Target: Anti-sigma factor antagonist, from Streptomycetaceae (possibly one domain of the full protein): MAPLAVEVRRTPSNAAVCTLSGDLDIETLEPAREALDHLLAQRPPALVVDLGRVDFCDSSGLNLLLQTRMAAAEADLPFHLAALSGPVRHLLELTGAKAVFTIHDTVDAALPADR
Starting binder, a 66-residue minibinder: MSVSERLAAVFEQESRRYRRRRRRGAEDIIELVGGAVRLIFLALHPGASEAEFRRVYEEWERRARR

Computed backbone of the complex, before any changes:
């Protein structure tokens, strides 16, 4: 079983990119929550969550993404998901949550036009 | 798909995944799955009521106990 790895970077345009790798579930999600809360507090021009390396996501992981979306919206902060893995895509489709997120095929596609 | 059908499908998928991983006792898995799924559905499906969620949850819980 893979733990969750969380990597954060800022782009030249100062957008925040949070890359999650491994399992995003009730037992592993806390580092992701901490990173996303920290990034939201910095008020970047955009926050992108890269999900391409997420091998498993449960409803608790999805709740974290929904909570982050809500907090970003409250702060007028563009919030994007990028590079959905198969498991993440399936959960979003099964729950109906795919419709509430702005989703891009790649992180680059999610970045502001002035990159 | 109706809200009840989506709820049941998510409950079934989550139960299968948690059973396979064996991270927690059965009772903890039942409570954790129910709580997480409830928050998702009440947030995403404004027509889903606590009563509808409770009915689907109780049916799922009965099956999970065998």
């Amino acid at each position: 079983m893979a733990p969750l790895a969380v990597e954060v970077r800022r782009t030249p345009s100062n957008a925040a990119v949070c890359t999650l790798s491994g399992d995003l579930d009730i037992e592993t999600l806390e580092p992701a929550r901490e990173a996303l809360d920290h990034l939201l507090a910095q008020r970047p021009p955009a926050l992108v969550v890269d999900l391409g390396r997420v091998d498993f996501c449960d409803s608790s992981g999805l709740n974290l993404l929904l909570q982050t979306r809500m907090a970003a919206a409250e702060a007028d902060l563009p919030f994007h998901l990028a590079a959905l893995s198969g498991p993440v895509r399936h959960l979003l489709e099964l729950t109906g949550a795919k419709a509430v997120f702005t989703i891009h095929d790649t992180v680059d596609a999610a970045l502001p036009a002035d990159r | 798909m109706s809200v009840s059908e989506r709820l049941a499908a998510v409950f079934e998928q989550e139960s299968r995944r948690y059973r396979r991983r064996r991270r927690r006792g059965a009772e903890d898995i039942i409570e954790l799955v129910g709580g997480a799924v409830r928050l998702i559905f009440l947030a995403l499906h404004p027509g889903a009521s606590e009563a509808e969620f409770r009915r689907v949850y109780e049916e799922w819980e009965r099956r999970a106990r065998r």

Every structure here is a computer model, and every effect on binding is a computed judgment, drawn from how a structure prediction model scored the interface, not a measurement.

## Design 1: E14N + V33G + I40H

The starting design is the first reference. Does E14N + V33G + I40H make the binder–target association less stable?

Yes, it is predicted to become much less stable, so the reference stays as it is. In the reference, E14 on helix 1 hydrogen-bonds to S59 of the target, through both its side chain and its backbone, and lies against S59 and D58, even though D58 carries the same negative charge. On helix 2, I40 nestles among S59, L62, N63 and T95, while V33 only grazes S59. The model cannot place the new variant with confidence, so its contacts can't be read. One plausible cost is polar histidine replacing a greasy side chain beside L62.

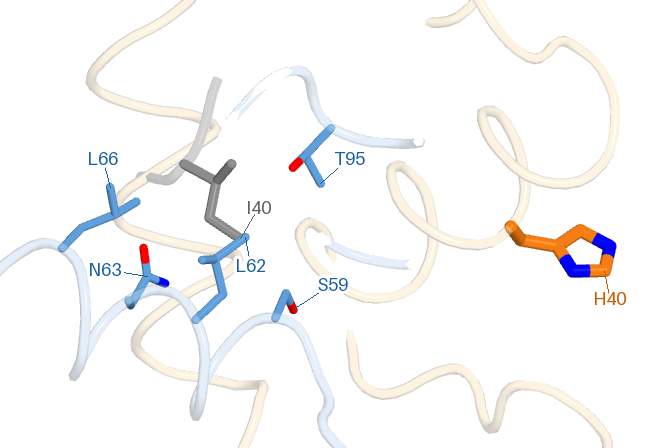
Close-up of I40H laid onto the earlier design's pose, with the old side chain in gray, the new one in orange and target residues S59, L62, N63, L66 and T95 in blue. The close-ups each come from a single predicted structure, whose polar contacts are dashed; the text goes by what most predictions agree on, which may be fewer bonds.

## Design 2: E14S + R23W + R24Y

True or false: relative to the reference, E14S + R23W + R24Y would favor binding to the target.

False; it is predicted to disfavor binding strongly, and the reference is unchanged. R23 and R24 sit in the loop after helix 1, and both form salt bridges with the target's E27; R23 also covers M1 of the target. E14 holds S59 as before. No reliable pose emerges for the variant. A likely contributor is charge: neither tryptophan nor tyrosine can form a salt bridge with E27.

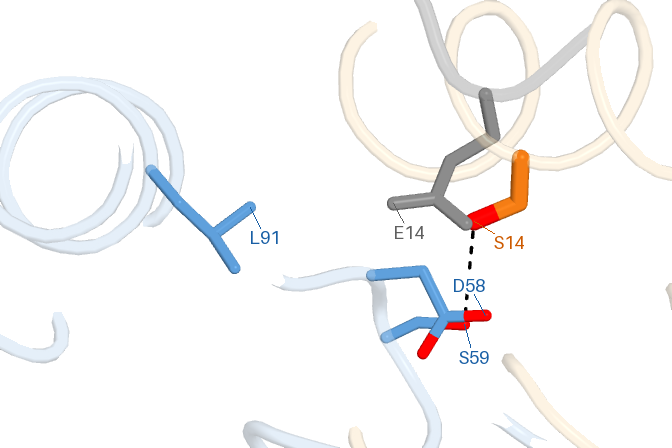
Close-up of E14S with target residues D58, S59 and L91.

## Design 3: L32Q + H45Y

I need a binder at least as good as the reference. Does the L32Q + H45Y variant clear that bar?

Yes, and by a wide margin in the predictions, so it becomes the new reference. Yet the direct contacts hardly change. At the start of helix 2, Q32 still rests against the target's I26, as L32 did. In the loop after that helix, Y45 keeps the hydrogen bond that H45 made to the backbone of T95. Elsewhere, the binder's R21 gains a salt bridge with E27. That extra charge pairing may help, but the contacts don't fully explain so large a gain, and the two mutations are not separated.

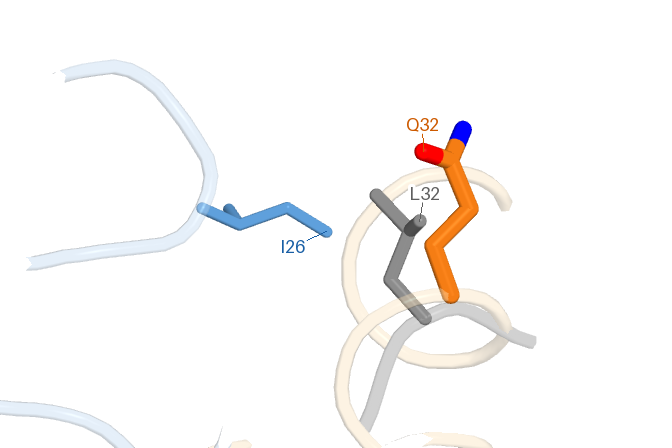
Close-up of L32Q with target residue I26.

## Design 4: M1I + R21Q + Y45L

Does M1I + R21Q + Y45L make the association less stable?

Yes, much less stable by prediction; the reference carries on without these mutations. In it, the binder's M1 lies against L94, R21 on helix 1 forms salt bridges with D25 and E27, and Y45 hydrogen-bonds to the backbone of T95. The variant has no trustworthy pose. Still, two of the new side chains plainly lack the old chemistry: glutamine has no charge to offer the acidic residues, and leucine has no polar group to bond with T95.

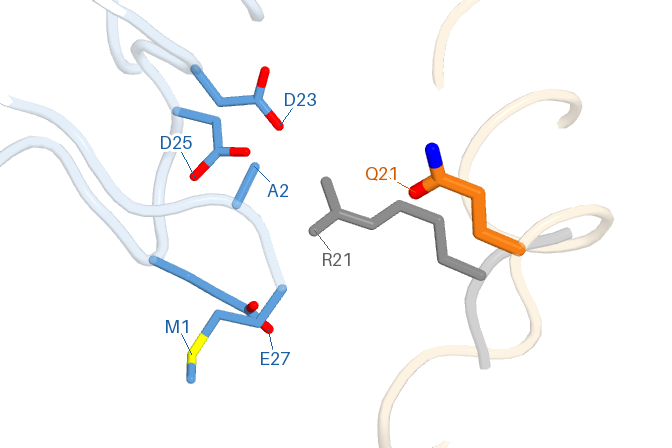
Close-up of R21Q with target residues M1, A2, D23, D25 and E27.

## Design 5: F41A + L44I

True or false: relative to the reference, F41A + L44I would favor binding.

False; the predicted effect is strongly unfavorable, and the reference stands. Both residues lie toward the end of helix 2. F41 covers T95, while L44 reaches L66, T95, A97 and V100. The model does not settle on a pose for the variant. Alanine is far smaller than phenylalanine, so it probably leaves T95 poorly covered. Isoleucine is about as large as leucine but differently branched, and its share of the loss can't be separated.

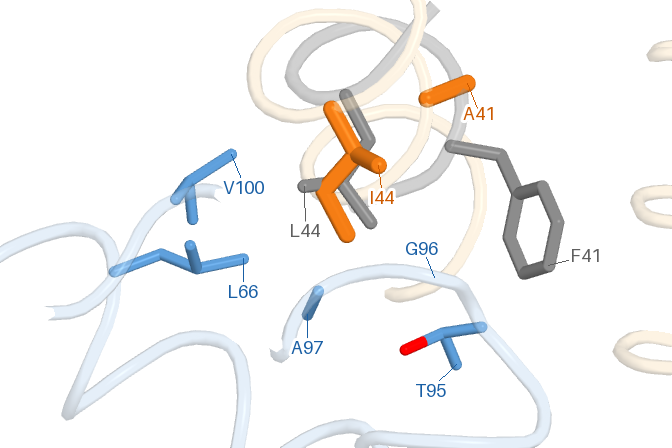
Close-up of F41A and L44I with target residues L66, T95, G96, A97 and V100.

## Design 6: R6N + R17S + I29Y + L44Y

I need a binder that at least equals the reference. Does R6N + R17S + I29Y + L44Y manage it?

No, it is predicted to fall far short, so none of the four is kept. On helix 1 of the reference, R6 hydrogen-bonds to the backbone of E93 and L94, and R17 pairs with D23 and D25 while lying over F56. On helix 2, I29 only brushes I26 and E27, and L44 fills its place by L66 and A97. The variant's pose is too uncertain to read. Serine at 17 is small and uncharged, so it probably can neither pair with the aspartates nor cover F56.

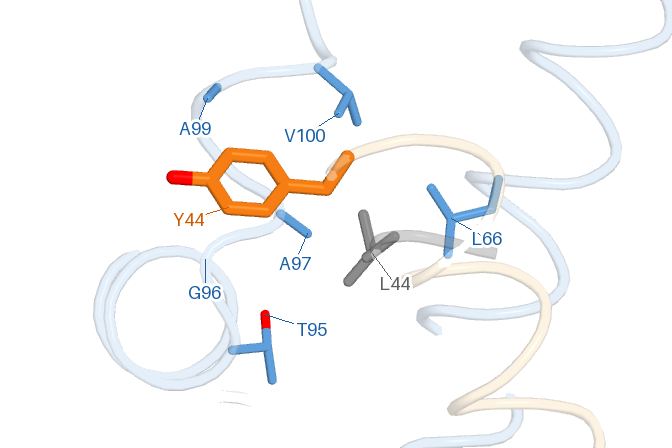
Close-up of L44Y with target residues L66, T95, G96, A97, A99 and V100.

## Design 7: V10Y + I29K

Does V10Y + I29K leave the association less stable?

Yes, much less stable according to the model, and the reference is retained. V10, on helix 1, sits against L94. Y10 touches more of the target, reaching L91, L94 and T95, but the whole binder shifts. R6 loses its hydrogen bond to the backbone of L94, A9 no longer covers L94, and Q13 gives up its hydrogen bond to H90. L39 and I40 pick up some contacts in exchange. K29, like I29, makes only glancing contact. Tyrosine's bulk may be what displaces the helix.

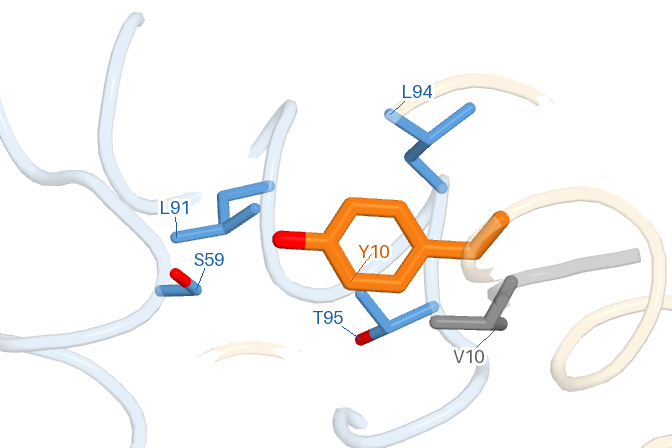
Close-up of V10Y, the old binder laid onto the new pose, with target residues S59, L91, L94 and T95.

## Design 8: I40Q + L44F

True or false: relative to the reference, I40Q + L44F would favor binding to the target.

False; binding is predicted to be strongly disfavored, and the reference does not move. I40 lies against S59, L62, N63 and L66, and L44 against L66, T95, A97 and V100, so both mutations fall on the greasy face of helix 2. There is no dependable pose to compare. Glutamine's polar end is probably a poor companion for L62 and L66. Phenylalanine stays greasy but is bulkier than leucine, and its own effect remains unknown.

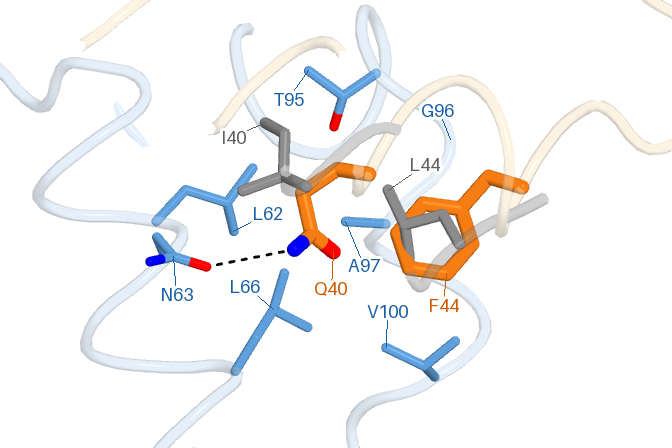
Close-up of I40Q and L44F with target residues L62, N63, L66, T95, G96, A97 and V100.

## Design 9: R17Y + R24L + A36I + I40V

I need a binder at least as good as the reference. Does R17Y + R24L + A36I + I40V clear that bar?

Yes, it is predicted to surpass it by a large margin, and all four mutations carry forward. Y17 replaces arginine's salt bridges to D23 and D25 with hydrogen bonds, and still covers F56. I36 keeps A36's contacts with S59 and S60 and adds N63, while V40 keeps S59, L62 and N63 but lets go of L66. Position 24 has no steady contact before or after. Y18 also gains a hydrogen bond to the backbone of I26, and R22 a salt bridge with D25, although R21 loses its pairings with D25 and E27. The larger greasy side chain at 36 may help by covering more surface, but no single mutation can claim the gain.

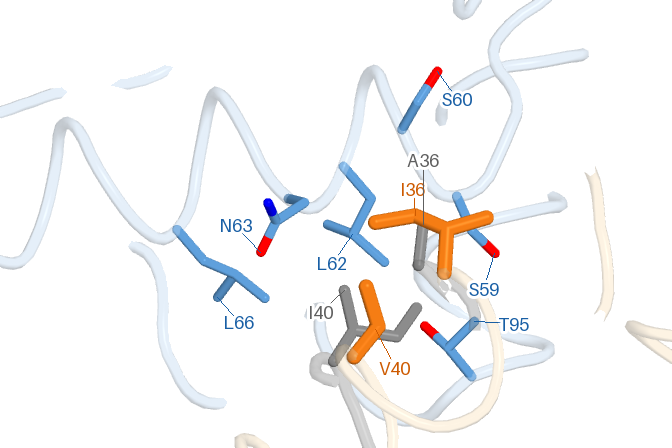
Close-up of A36I and I40V with target residues S59, S60, L62, N63, L66 and T95.

## Design 10: F41L + A64N

Does F41L + A64N make the association less stable?

Yes, it is predicted to be less stable, and the reference keeps F41 and A64. L41 still touches T95, and position 64, on helix 3, has no steady contact either way. The visible losses lie elsewhere: Y18 no longer covers D58, and R22 drops its salt bridge with D25. R6, Q32 and V33 gain contacts that evidently don't compensate in the prediction. Leucine is smaller than phenylalanine and has no aromatic ring, which may make it a weaker cover for T95.

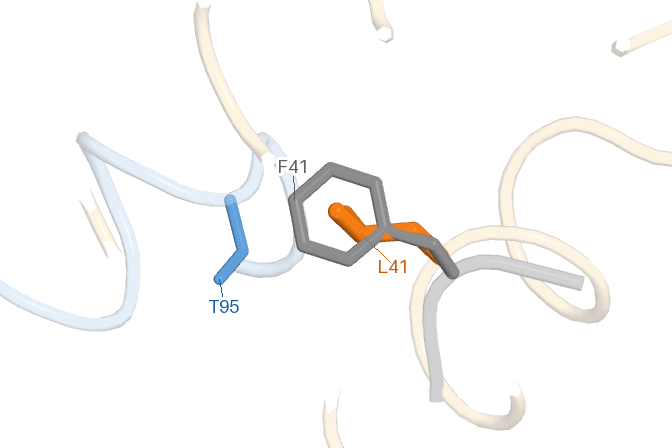
Close-up of F41L with target residue T95.

## Design 11: I30L + V33N + R38K

True or false: relative to the reference, I30L + V33N + R38K would favor binding.

False; it is predicted to disfavor binding, and the reference is unaltered. All three positions are on helix 2, and none has a steady contact in the reference. N33 finds some: it meets I26 and hydrogen-bonds to D58 and S60. Meanwhile Y18 loses its hydrogen bond to the backbone of I26 and its cover of D58, and Y17 moves off D25. The new polar bonds may simply not repay what the tyrosines give up.

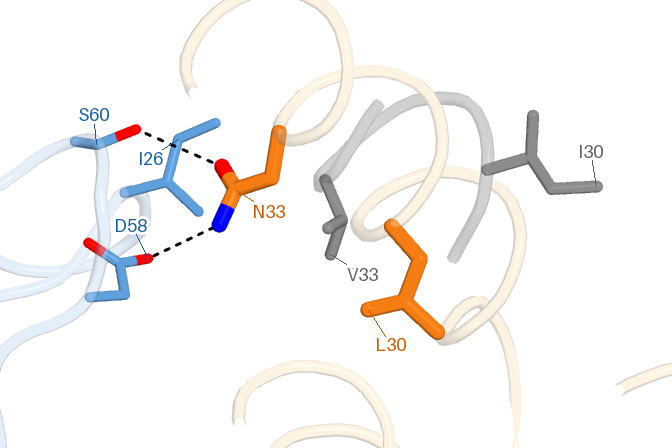
Close-up of I30L and V33N with target residues I26, D58 and S60.

## Design 12: Q13L + R22Y + Y57F

I need a binder that matches or beats the reference. Does Q13L + R22Y + Y57F do so?

Yes, it is predicted to be better, and it becomes the reference. On helix 1, Q13 trades a hydrogen bond with H90 for L13's contact with F56. R22 gives up its salt bridges with D25 and E27 and its contact with the target's M1; Y22 instead hydrogen-bonds to D25 and lies against D25 and E27. Position 57, on helix 3, has no steady contact in either version. Greasy leucine is a natural partner for F56, which may be part of the gain, though the three mutations arrive together.

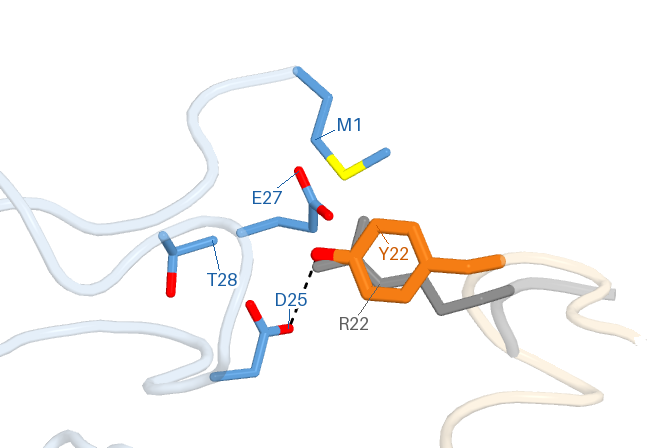
Close-up of R22Y with target residues M1, D25, E27 and T28.

## Design 13: I30L + V33N

Does I30L + V33N, this time without R38K, make the association less stable?

Yes, less stable by prediction, so I30 and V33 remain in the reference. V33 now grazes I26; N33 covers it and hydrogen-bonds to S60. L13, Q32 and I36 also gain contacts, and E14 moves out of D58's close reach, easing a like-charge approach. Against that, Y18 loses both its hydrogen bond to the backbone of I26 and its contact with the I26 side chain. Losing that anchor may outweigh the gains. The pair is unfavorable even without R38K, but which of the two matters more is unresolved.

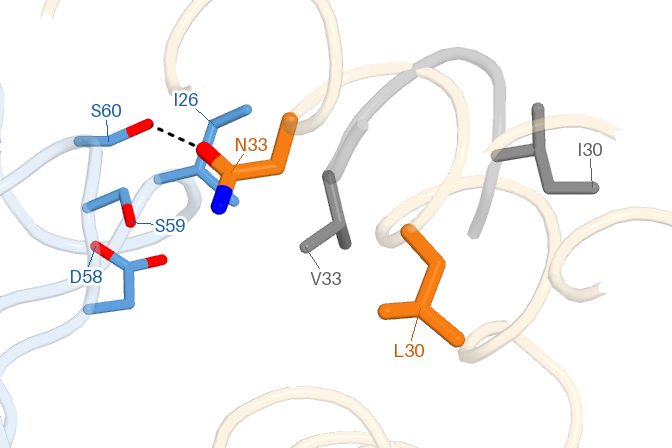
Close-up of I30L and V33N with target residues I26, D58, S59 and S60.

## Design 14: R6Y + L13Y + L44T

True or false: relative to the reference, R6Y + L13Y + L44T would favor binding to the target.

False; the model expects a large loss, and the reference holds. That is despite new contacts: Y13 reaches F56, H90, L91 and L94 and hydrogen-bonds to the backbone of C57, while Y6 lies against L94 and T95 and bonds to the backbone of T95. T44 still touches L66 and A97. But the binder's M1 leaves L94, F41 leaves T95, and Y45 loses its hydrogen bond to the T95 backbone. Threonine, smaller and more polar than leucine, may fill the spot by L66 less well; the contacts alone don't settle it.

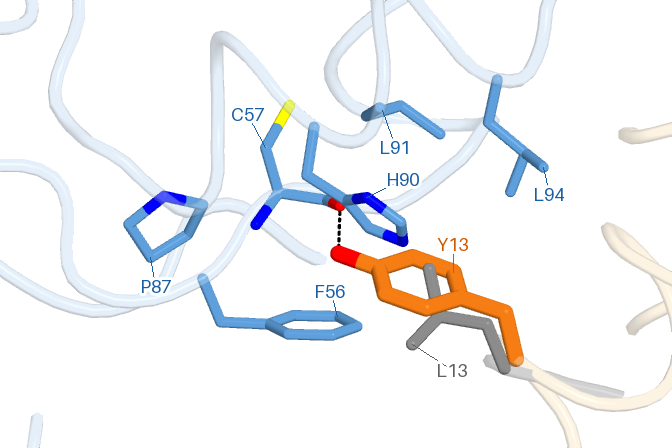
Close-up of L13Y with target residues F56, C57, P87, H90, L91 and L94.

## Design 15: V10R + E14N

I need a binder at least as good as the reference. Is V10R + E14N good enough?

No, it is predicted to fall far short, and the reference keeps both original residues. V10 rests against L94 and T95, and E14 hydrogen-bonds to S59. With no confident placement, the variant's contacts can't be described. Arginine puts a charge where a greasy side chain met L94, which is probably unfavorable, but E14N changes at the same time.

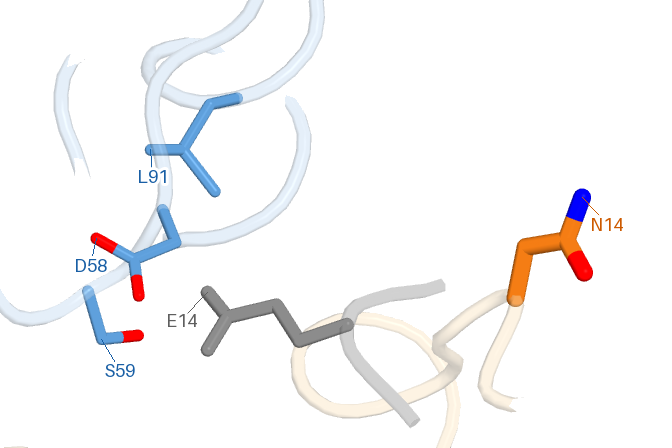
Close-up of E14N laid onto the earlier design's pose, with target residues D58, S59 and L91.

## Design 16: A9G + Y18L + Y22N + L39K

Does A9G + Y18L + Y22N + L39K make the association less stable?

Yes, much less stable in the predictions, and the reference passes on unchanged. Y18 lies against D25, I26 and D58 and hydrogen-bonds to D58 and the backbone of I26; L18 keeps no steady contact. Y22's hydrogen bond to D25 and its cover of E27 vanish with N22. G9 merely skims L94, and position 39 stays marginal. E14 also slips away from D58 and S59. A simple reading is that leucine has no hydroxyl for hydrogen bonding and asparagine is much smaller than tyrosine.

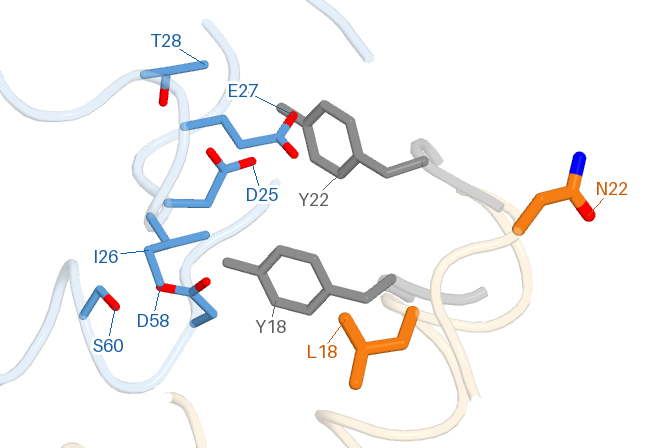
Close-up of Y18L and Y22N with target residues D25, I26, E27, T28, D58 and S60.

## Design 17: R6L + V10L + E14D

True or false: relative to the reference, R6L + V10L + E14D would favor binding.

False; it is predicted to disfavor binding strongly, and the reference survives intact. D14 keeps the hydrogen bonds to S59 and the like charge near D58, but no longer covers either residue. L6 loses R6's hydrogen bonds to the backbone of E93 and L94, and L10 holds T95 but not L94. Contacts from M1, Y17 and F41 weaken too. Aspartate is shorter than glutamate, which may explain the lost cover at 14.

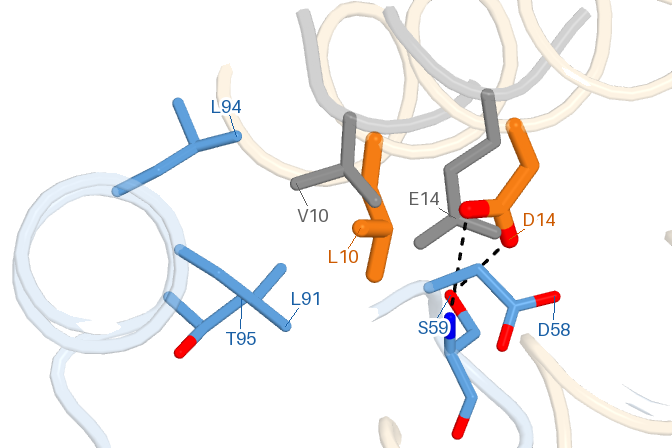
Close-up of V10L and E14D with target residues D58, S59, L91, L94 and T95.

## Design 18: L13E + E14R

I need a binder no worse than the reference. Does L13E + E14R qualify?

No, it falls well short by prediction, so L13 and E14 stay. L13 covers F56, and E14 bonds to S59 beside D58. R14 would swap a like charge near D58 for an opposite one, yet that does not rescue the design. Its pose is unreliable, so the details are hidden. A charged glutamate is probably a poor match for greasy F56.

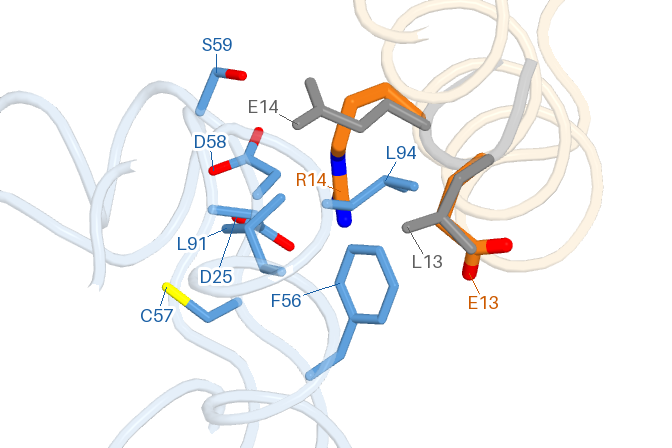
Close-up of L13E and E14R laid onto the earlier design's pose, with target residues D25, F56, C57, D58, S59, L91 and L94.

## Design 19: E14I + Y22F + F41H

Does E14I + Y22F + F41H make the association less stable?

Yes, much less stable as modelled, and the reference is kept. The binder shifts on the target. I14 merely skims L91, and the hydrogen bonds to S59 are gone. F22 still lies against D25 but loses tyrosine's hydrogen bond, and H41 leaves T95 without steady contact. L13 moves from F56 to H90 and L91. Isoleucine's side chain cannot hydrogen-bond to S59, a likely part of the loss.

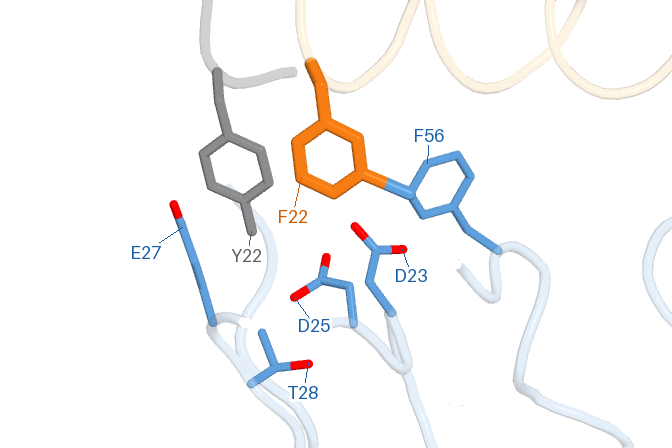
Close-up of Y22F with target residues D23, D25, E27, T28 and F56.

## The final design and what this target wants

The best design is the reference set by Q13L + R22Y + Y57F, which also carries L32Q, H45Y, R17Y, R24L, A36I and I40V. It is predicted to bind far better than the start.

Final binder: MSVSERLAAVFELESRYYRRRYRLGAEDIIEQVGGIVRLVFLALYPGASEAEFRRVFEEWERRARR

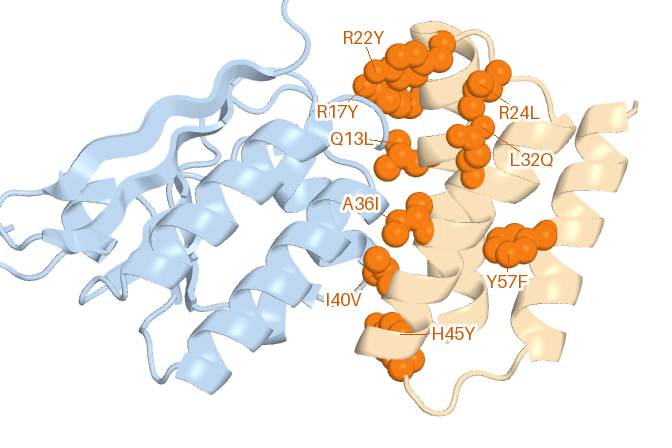
The whole final complex, with the target pale blue, the binder pale orange and the side chains that differ from the start shown as orange spheres.

For the target's acidic stretch, D23, D25 and E27, the predictions favor tyrosines at 17, 18 and 22, with R21 supplying positive charge. Avoid small or non-bonding replacements there.

Keep E14 beside S59. Every set that replaces it, with N, S, D, R or I, is predicted to be far worse, though never with E14 changed alone.

Along helix 2, the predictions favor greasy side chains: isoleucine at 36, valine at 40, phenylalanine at 41 and leucine at 44. Avoid polar residues at 40, and don't assume another greasy residue will serve at 41 or 44. Asparagine at 33 gains hydrogen bonds, but both sets containing it are predicted to be worse.

Near L94 and T95, keep R6 for its hydrogen bonds to the target's backbone, small A9 and V10 against L94, and Y45 for the T95 backbone. At 13, leucine suits F56; sets with tyrosine or glutamate there fare far worse. Most of these mutations were tested in company, so treat each preference as a strong hint, not an isolated effect.

Above all, the predictions favor keeping the established anchors over collecting new contacts: several variants gain contacts and still lose ground.